# Antibody Fv variants against protoporphyrinogen oxidase

Target, protoporphyrinogen oxidase from Gammaproteobacteria: MKTLILFSTRDGQTREIASYLASELKELGIQTDVANVHRIEEPQWENYDRVVIGASIRYGHYHSAFQEFVKKHATRLNSMPSAFYSVNLVARKPEKRTPQTNSYARKFLMNSQWRPDRCAVIAGALALPTLSLV

Starting Fv (heavy chain H:, light chain L:, each numbered sequentially): VH: QVQLVQSGAEVKKPGASVKVSCKASGYTFTIYEINWMRQAPGQGLEWMGWIQPVFRNTKYADKFQGRVTFTLDTSISTAYMELSRLRSDDTAVYYCARDGMGYERGAYWGQGTLVTVSS VL: DVVMTQSPLSLPVTLGQPASISCRSSQSLLDYFGVTALHWYLQKPGQSPQLLIYKVSNRFSGVPDRFSGSGSGTDFTLKISRVEAEDVGVYYCMQYLDTTATFGQGTKLEIK

In silico complex, binder last:
């Protein structure tokens, strides 16, 4: 049993959350791999029974290559347990942790054809203990 | 704390190969790419490429394509750089490095490995 | 390939005086997220390089506040407000816009 955690990050918060999730899953006896979605060509999907995807958003935009990756793999992602977390990269200014960030995540998922089982929106600079397991 | 410890200095003859190791500690090895750089005596830094530890895909700088191979052993958190068909102008200090959080590129460096290529 | 050009290549400076190092890229270093992928390193004599500044203007942990970075587009500057003896070494700018990186030629800072 193995979980794949993929991340698309701008300033490292999304990667740090992925590392935290991997550590928590390891304590539960769950093997995990963590990879930067921009540094892979094709996941070996058959090696995993669950996938978690995290992505950074700024000014209403996820990285276009990340969006293309999810769109390309939506059918495979929908065939397995999956979760999405979205991170707002403007962590230094709390006023930018707005309901608009939730709106952008919702719009992205609607357009992508991917329907994760769980979705979370995380303001940057949130304390790691506020994250729940997916 | 993040630490990258490289193998010791090597002396090689032209035409040989060298394999430099980089042992990582203080973090989960598979989360970060390992970058490799080199620096010839009295010269500037030169980026050689990186390896992604999960799927083992690599990126090599064009200058080294065909002569360099990055590998790793995740069971001992160690990355390797092998350079083949050595020439005298491959004499350099070779470094491994890992990024920090976000765009903190090259936040952690190994101590360097001197490879001397002489006839 | 993105070419990085530093000037000057040699920079003799009097202790306590300011220093300024220029770096130019052959193309914009602005990525998709609006982040400029320009970084600065110091290699002190006999040491590995160390990260000073990332994303143009952000000081890495432990870097003194006398170091500052600025710039946009293709032109970037590293400044030292008051040079100290420990600042001697070679300074490199580096771009890492996408999946490949390029260093500038280096600027050797010396106390005159």
């Amino acid at each position: 049993m193995k979980t794949l955690i993929l991340f698309s990050t701008r300033d490292g918060q999304t990667r740090e959350i992925a590392s935290y999730l991997a550590s928590e899953l390891k304590e539960l006896g769950i093997q995990t791999d963590v990879a930067n979605v921009h540094r892979i060509e094709e996941p070996q999907w058959e090696n995993y029974d669950r996938v978690v995807i995290g992505a950074s958003i700024r000014y209403g935009h996820y990285h276009s290559a990340f969006q293309e990756f999810v769109k390309k793999h939506a059918t495979r992602l929908n065939s397995m347990p999956s979760a999405f977390y979205s991170v707002n990269l403007v962590a230094r200014k709390p006023e930018k942790r707005t309901p608009q960030t939730n709106s952008y995540a919702r719009k992205f998922l609607m357009n992508s054809q991917w329907r994760p089982d769980r979705c979370a929106v995380i303001a940057g600079a949130l304390a790691l203990p506020t994250l729940s397991l997916v | 704390q993040v630490q990258l410890v490289q193998s010791g200095a090597e002396v090689k003859k032209p035409g040989a190969s060298v394999k430099v190791s980089c042992k990582a500690s203080g973090y989960t090895f598979t989360i970060y790419e390992i970058n490799w750089m080199r620096q010839a005596p009295g010269q500037g830094l030169e980026w050689m490429g990186w390896i992604q530890p999960v799927f083992r895909n690599t990126k090599y700088a064009d200058k080294f394509q065909g002569r360099v191979t990055f590998t790793l052993d995740t069971s001992i958190s160690t990355a390797y750089m092998e350079l083949s068909r050595l020439r005298s102008d491959d004499t350099a200090v070779y470094y491994c490095a890992r990024d920090g959080m976000g765009y903190e590129r090259g936040a952690y460096w190994g101590q360097g490995t001197l490879v001397t290529v002489s006839s | 390939d993105v070419v990085m050009t530093q000037s000057p290549l040699s920079l003799p400076v009097t202790l306590g005086q300011p220093a300024s190092i220029s770096c130019r890229s052959s193309q914009s270093l602005l990525d998709y997220f609006g982040v400029t992928a320009l970084h600065w390193y110091l290699q002190k004599p006999g040491q590995s390089p160390q990260l000073l500044i990332y994303k143009v203007s952000n000081r890495f942990s432990g870097v003194p506040d006398r170091f500052s970075g600025s710039g946009s587009g293709t032109d970037f500057t590293l400044k030292i407000s008051r040079v100290e003896a420990e600042d001697v070494g070679v300074y490199y700018c580096m771009q890492y816009l996408d999946t490949t990186a390029t260093f500038g030629q280096g600027t050797k800072l010396e106390i005159k």

Every structure and binding outcome here comes from computational prediction, not measurement.

## Round 1: L:p.Tyr32Ile

With L:p.Tyr32Ile, the binder ends up with worse predicted binding. In CDR-L1, L:Tyr32 rests against target His61, Tyr62 and His63 and hydrogen-bonds to the Tyr62 backbone. Isoleucine lacks both ring and hydroxyl, which may explain why the variant has no reliable pose. The starting Fv remains the parent sequence.

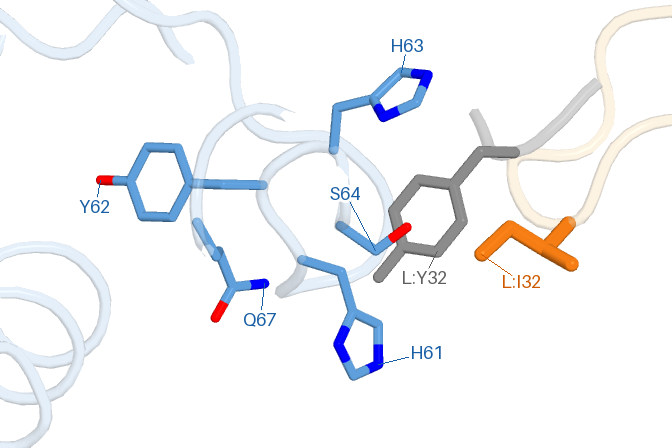
L:p.Tyr32Ile beside target His61, Tyr62 and His63, with the old side chain gray, the new one orange and target residues blue. Throughout, dashed lines are the polar contacts of just the one model drawn; the text goes by what most predictions agree on, which may be fewer bonds.

## Round 2: H:p.Tyr103Asp

Here's my read on H:p.Tyr103Asp: a predicted gain in affinity. The CDR-H3 tyrosine leans on target Arg10, whereas aspartate forms a salt bridge with target Arg15. An acid plausibly suits the space between two arginines. H:Ile31 loses contact with Arg15, and L:Lys55 gains a hydrogen bond to the Arg10 backbone. The mutation enters the parent sequence.

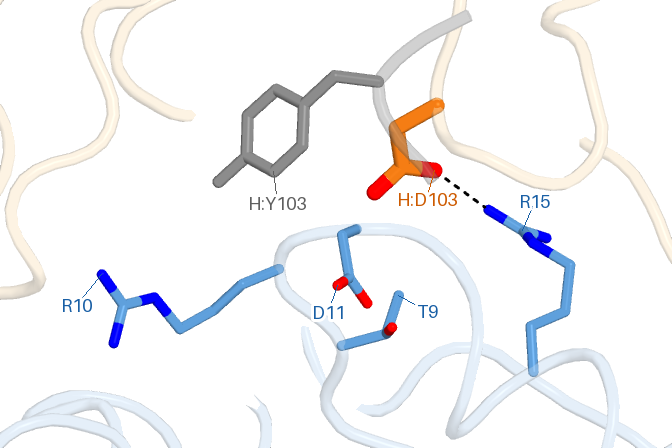
H:p.Tyr103Asp near target Arg10 and Arg15.

## Round 3: H:p.Phe55Asn/H:p.Asp103Leu

Change: H:p.Phe55Asn/H:p.Asp103Leu. Predicted effect on the binder's hold: far looser. In CDR-H2, H:Phe55 covers a largely hydrophobic patch of target Leu4, Ile40, Pro43, Gln44 and Tyr48. Polar asparagine seems ill suited there, and leucine cannot keep the H:Asp103 salt bridge. The variant cannot be placed reliably, and either mutation could be responsible. Both are dropped.

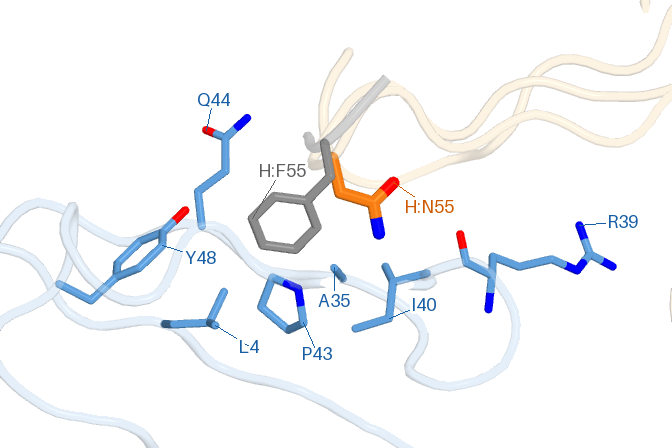
H:p.Phe55Asn, overlaid on the parent pose, near target Leu4, Ile40 and Tyr48.

## Round 4: H:p.Val54Tyr

Carrying H:p.Val54Tyr, the binder is expected to attach far less firmly. H:Val54 in CDR-H2 sits against target Asp33 and Ala35. Tyrosine is probably too bulky to fit against this strand, though there is no dependable pose to confirm a clash. Valine stays.

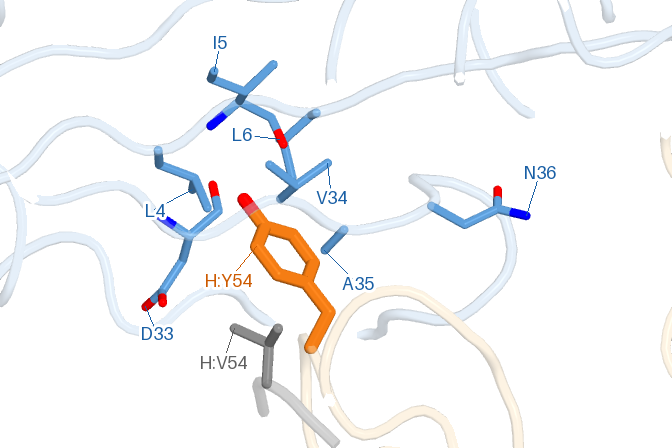
H:p.Val54Tyr, overlaid on the parent pose, near target Asp33 and Ala35.

## Round 5: H:p.Arg105Pro

Binding-wise, the H:p.Arg105Pro variant is predicted to be essentially unchanged. H:Arg105 in CDR-H3 lies near the like-charged target Arg39, while proline makes no lasting contact. Any relief from repulsion may be offset as H:Asn57 and L:Tyr96 lose their contacts with Arg39. The parent sequence stands.

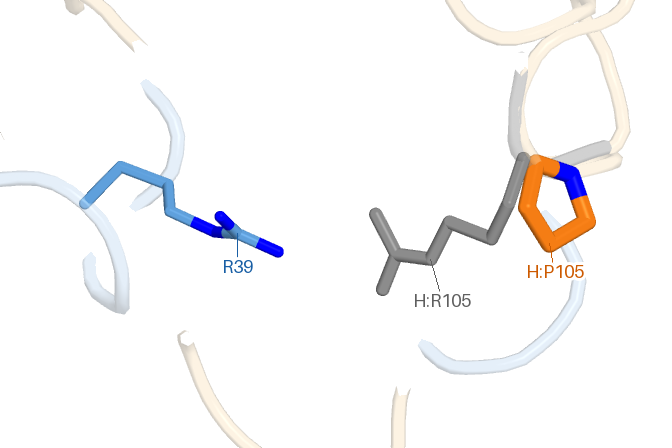
H:p.Arg105Pro near target Arg39.

## Round 6: H:p.Trp50Pro/H:p.Arg105Asn

If H:p.Trp50Pro/H:p.Arg105Asn is made, the binder is predicted to bind far worse. Asparagine removes the positive charge near target Arg39, but proline removes the CDR-H2 indole that lies against that arginine and may distort the backbone. No trustworthy pose emerges, and the two effects cannot be separated. Neither mutation is kept.

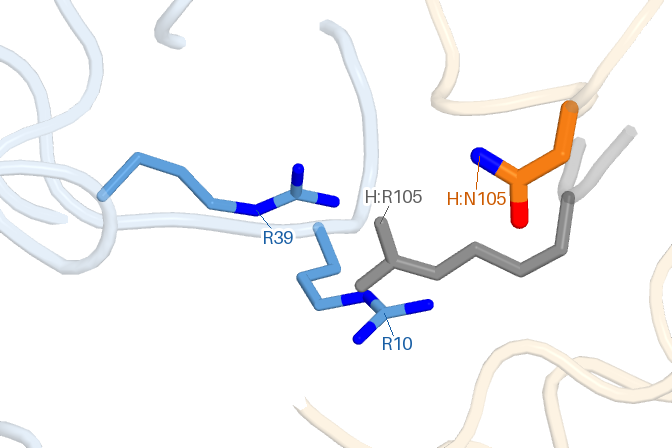
H:p.Arg105Asn with target Arg10 and Arg39.

## Round 7: L:p.Phe33Asp

As for L:p.Phe33Asp, modelled binding ends up better. The CDR-L1 phenylalanine contacts target Arg10, His61, Tyr62 and His63. Aspartate instead makes a salt bridge with Arg10 and hydrogen bonds to target His63 and Ser64, suggesting that these loops prefer a polar partner. Elsewhere, H:Asp99 gains a salt bridge with target Arg39, while H:Asp103 loses its bridge to Arg15. The mutation joins the parent sequence.

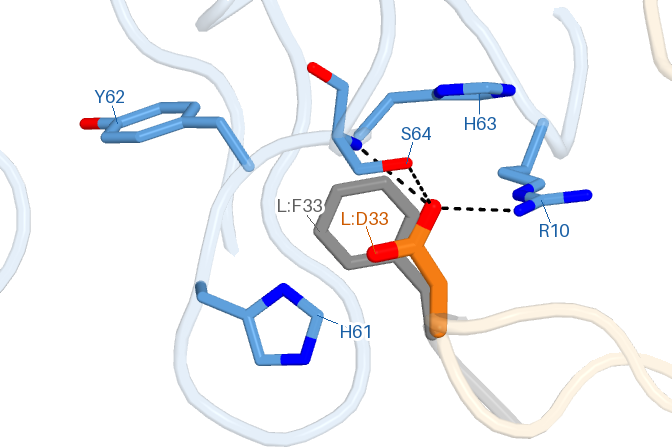
L:p.Phe33Asp near target Arg10, His63 and Ser64, with the parent overlaid on the new pose.

## Round 8: H:p.Arg105Gly

My read on H:p.Arg105Gly is a large predicted loss in affinity. Glycine removes the like charge near target Arg39 and makes no stable contact, while H:Asp103 trades its packing and backbone hydrogen bond with target Arg10 for bonds to Arg15 and Asn36. Since proline is tolerated here in an earlier parent, added loop flexibility is a likelier cause than the missing arginine. The mutation is dropped.

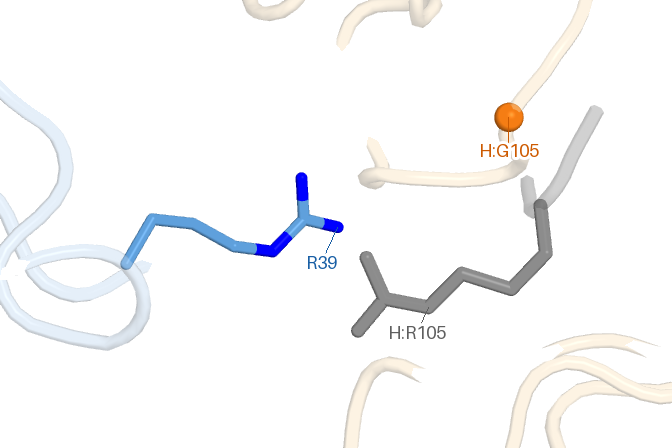
H:p.Arg105Gly near target Arg39.

## Round 9: H:p.Met101Asp/L:p.Asp33Ile

Change: H:p.Met101Asp/L:p.Asp33Ile. Computed effect on the binder's hold: much looser. H:Met101 in CDR-H3 lies against target Gly12 and Glu16; aspartate only grazes them, perhaps repelled by the glutamate. L:Ile33 touches target Arg10, Arg58 and Leu89 but forfeits the salt bridge and the hydrogen bonds to His63 and Ser64. Both mutations may contribute, and neither is kept.

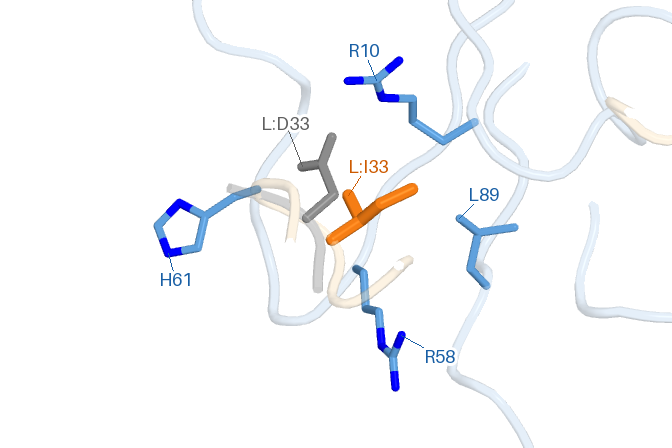
L:p.Asp33Ile near target Arg10, Arg58 and Leu89, with the parent overlaid on the new pose.

## Round 10: H:p.Gly102Tyr

Carrying H:p.Gly102Tyr, the binder is predicted to attach less firmly. The CDR-H3 glycine skims the target's Thr9–Gly12 loop. Tyrosine presses on target Asp11 and Gly12 and hydrogen-bonds to Glu16, but H:Asp103 loses its packing and backbone bond with Arg10, and H:Asp99 its bridge to Arg39. The added bulk seems to displace more valuable contacts. Glycine stays.

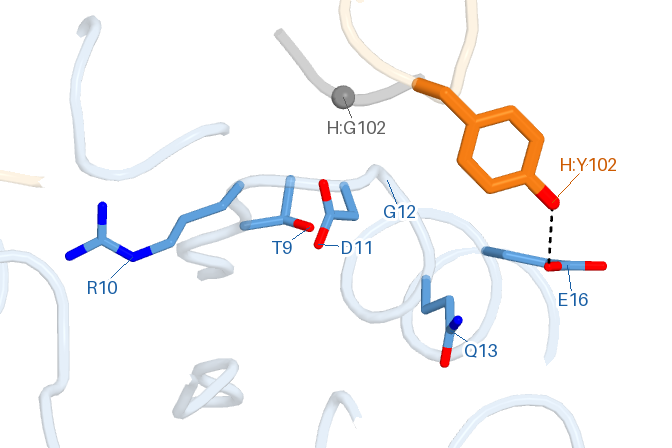
H:p.Gly102Tyr near target Asp11, Gly12 and Glu16.

## Round 11: L:p.Asp31Gly

In predicted binding, the L:p.Asp31Gly variant is impaired. L:Asp31 in CDR-L1 forms a salt bridge with target Arg10, which glycine hardly reaches. Losing that charge pair probably matters, and the H:Asp99 bridge to target Arg39 disappears too. Aspartate is retained.

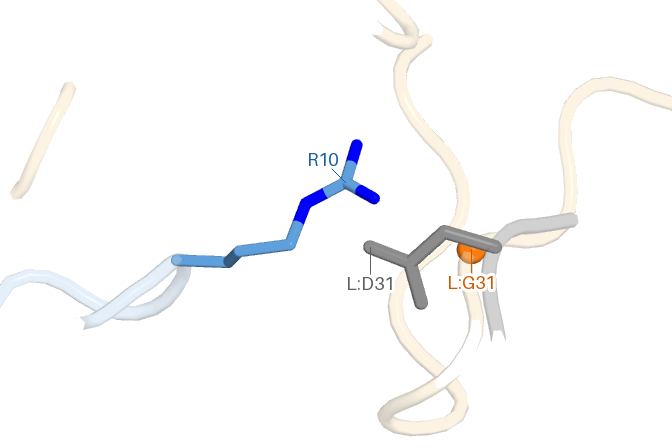
L:p.Asp31Gly near target Arg10, with the parent overlaid on the new pose.

## Round 12: H:p.Gln52Glu/L:p.Val35Leu

If H:p.Gln52Glu/L:p.Val35Leu is made, the binder is expected to bind about equally well. In CDR-H2, glutamate rests on target Arg39 and Ile40 as glutamine does, without forming a salt bridge. In CDR-L1, leucine keeps valine's contact with target Arg10 and adds Arg58. The interface changes little, and the parent sequence stands.

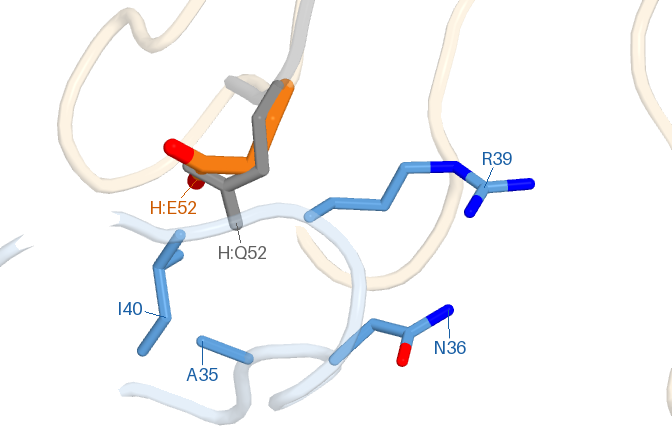
H:p.Gln52Glu near target Arg39 and Ile40.

## Round 13: H:p.Ile31Asn

As for H:p.Ile31Asn, computed binding ends up worse. H:Ile31 in CDR-H1 nestles among target Phe7, Arg15, Ser19 and Val34. Asparagine keeps the backbone hydrogen bond to Arg15 but loses the packing, suggesting that this site needs a nonpolar side chain. H:Asp103 also loses its bonds to target Arg10. Isoleucine stays.

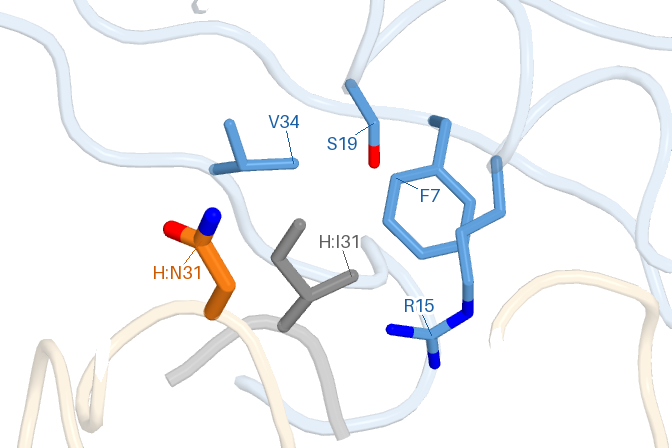
H:p.Ile31Asn among target Phe7, Arg15, Ser19 and Val34.

## Round 14: H:p.Asp103Val

Here's my read on H:p.Asp103Val: a steep loss in predicted affinity. H:Asp103 now holds target Arg10 through packing, a salt bridge and a backbone-to-backbone hydrogen bond. Valine merely brushes target Asp11 and Gly12, the pose shifts, and H:Met101 loses contacts with Gly12 and Arg15. The aspartate appears to anchor CDR-H3 and is retained.

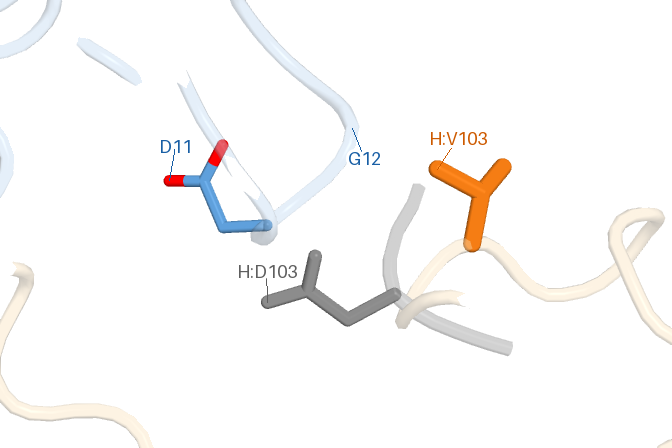
H:p.Asp103Val near target Asp11 and Gly12, with the parent overlaid on the new pose.

## Round 15: H:p.Gln52Glu/L:p.Tyr96Pro

Change: H:p.Gln52Glu/L:p.Tyr96Pro. Predicted effect on the binder's hold: tighter. H:Glu52 again preserves the contacts with target Arg39 and Ile40. In CDR-L3, L:Tyr96 touches and hydrogen-bonds to Arg39, whereas proline has no persistent contact. Meanwhile, L:Thr99 meets Arg39 and H:Glu33 gains a hydrogen bond to target Asn36. Proline may reshape its loop, but neither mutation is tested alone, and the contacts do not fully explain the gain. Both enter the parent sequence.

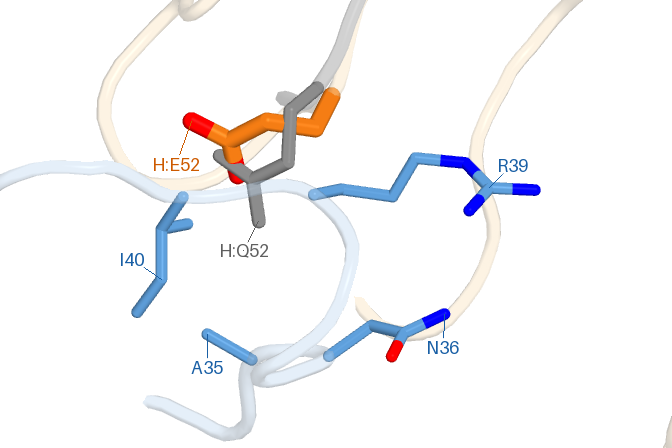
H:p.Gln52Glu with target Asn36, Arg39 and Ile40.

## Round 16: H:p.Phe55Arg/L:p.Asp33Glu

Carrying H:p.Phe55Arg/L:p.Asp33Glu, the binder is expected to attach much less firmly. Arginine brings a charge to the hydrophobic patch under H:Phe55. Glutamate keeps the charge of L:Asp33, but its extra length may upset the bonds to target Arg10 and Ser64. Without a credible pose or single mutants, the cause remains open. Both are dropped.

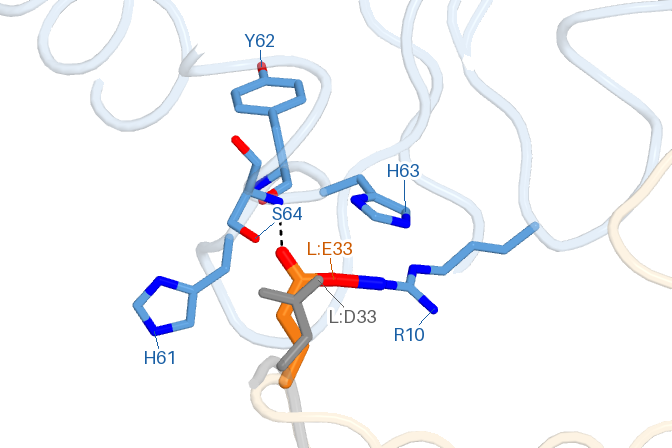
L:p.Asp33Glu near target Arg10, His63 and Ser64.

## Final design: H:p.Gln52Glu/H:p.Tyr103Asp/L:p.Phe33Asp/L:p.Tyr96Pro

The round 15 variant is the best overall, with a confidently modelled interface and far better predicted binding than the start.

Final sequence: VH: QVQLVQSGAEVKKPGASVKVSCKASGYTFTIYEINWMRQAPGQGLEWMGWIEPVFRNTKYADKFQGRVTFTLDTSISTAYMELSRLRSDDTAVYYCARDGMGDERGAYWGQGTLVTVSS VL: DVVMTQSPLSLPVTLGQPASISCRSSQSLLDYDGVTALHWYLQKPGQSPQLLIYKVSNRFSGVPDRFSGSGSGTDFTLKISRVEAEDVGVYYCMQPLDTTATFGQGTKLEIK

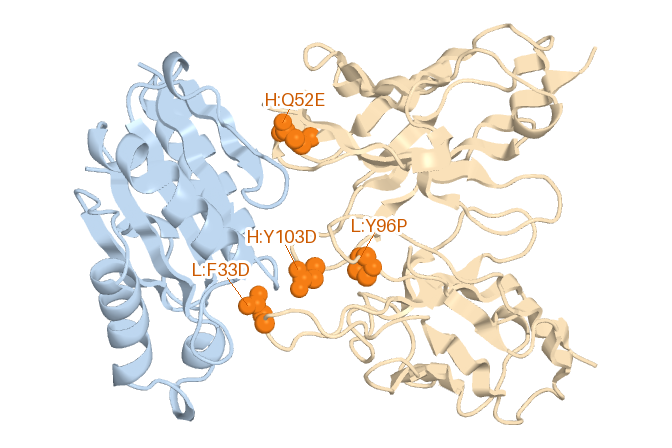
The final complex, with the target pale blue, the binder pale orange and side chains that differ from the start as orange spheres.

## What this target wants from a binder

The predictions favor aspartates around target Arg10, at H:103, L:31 and L:33, with the last also hydrogen-bonding to target Ser64. They favor nonpolar packing from H:Ile31, a compact H:Val54 and, at least in the starting Fv, tyrosine at L:32.

H:Phe55 on the hydrophobic patch, H:Trp50 against target Arg39 and H:Met101 beside target Glu16 look worth keeping, although their evidence comes only from paired mutations. Around Arg39, H:Asp99 supplies the salt bridge, and H:Glu52 and L:Pro96 are favored together.

The predictions argue against bulky rings at H:54 and H:102, glycine at H:105, and hydrophobic replacements for the acids at H:103 and L:33. Neither adding a contact nor removing a like charge is expected to help when it loosens the grip of CDR-H3 on target Arg10.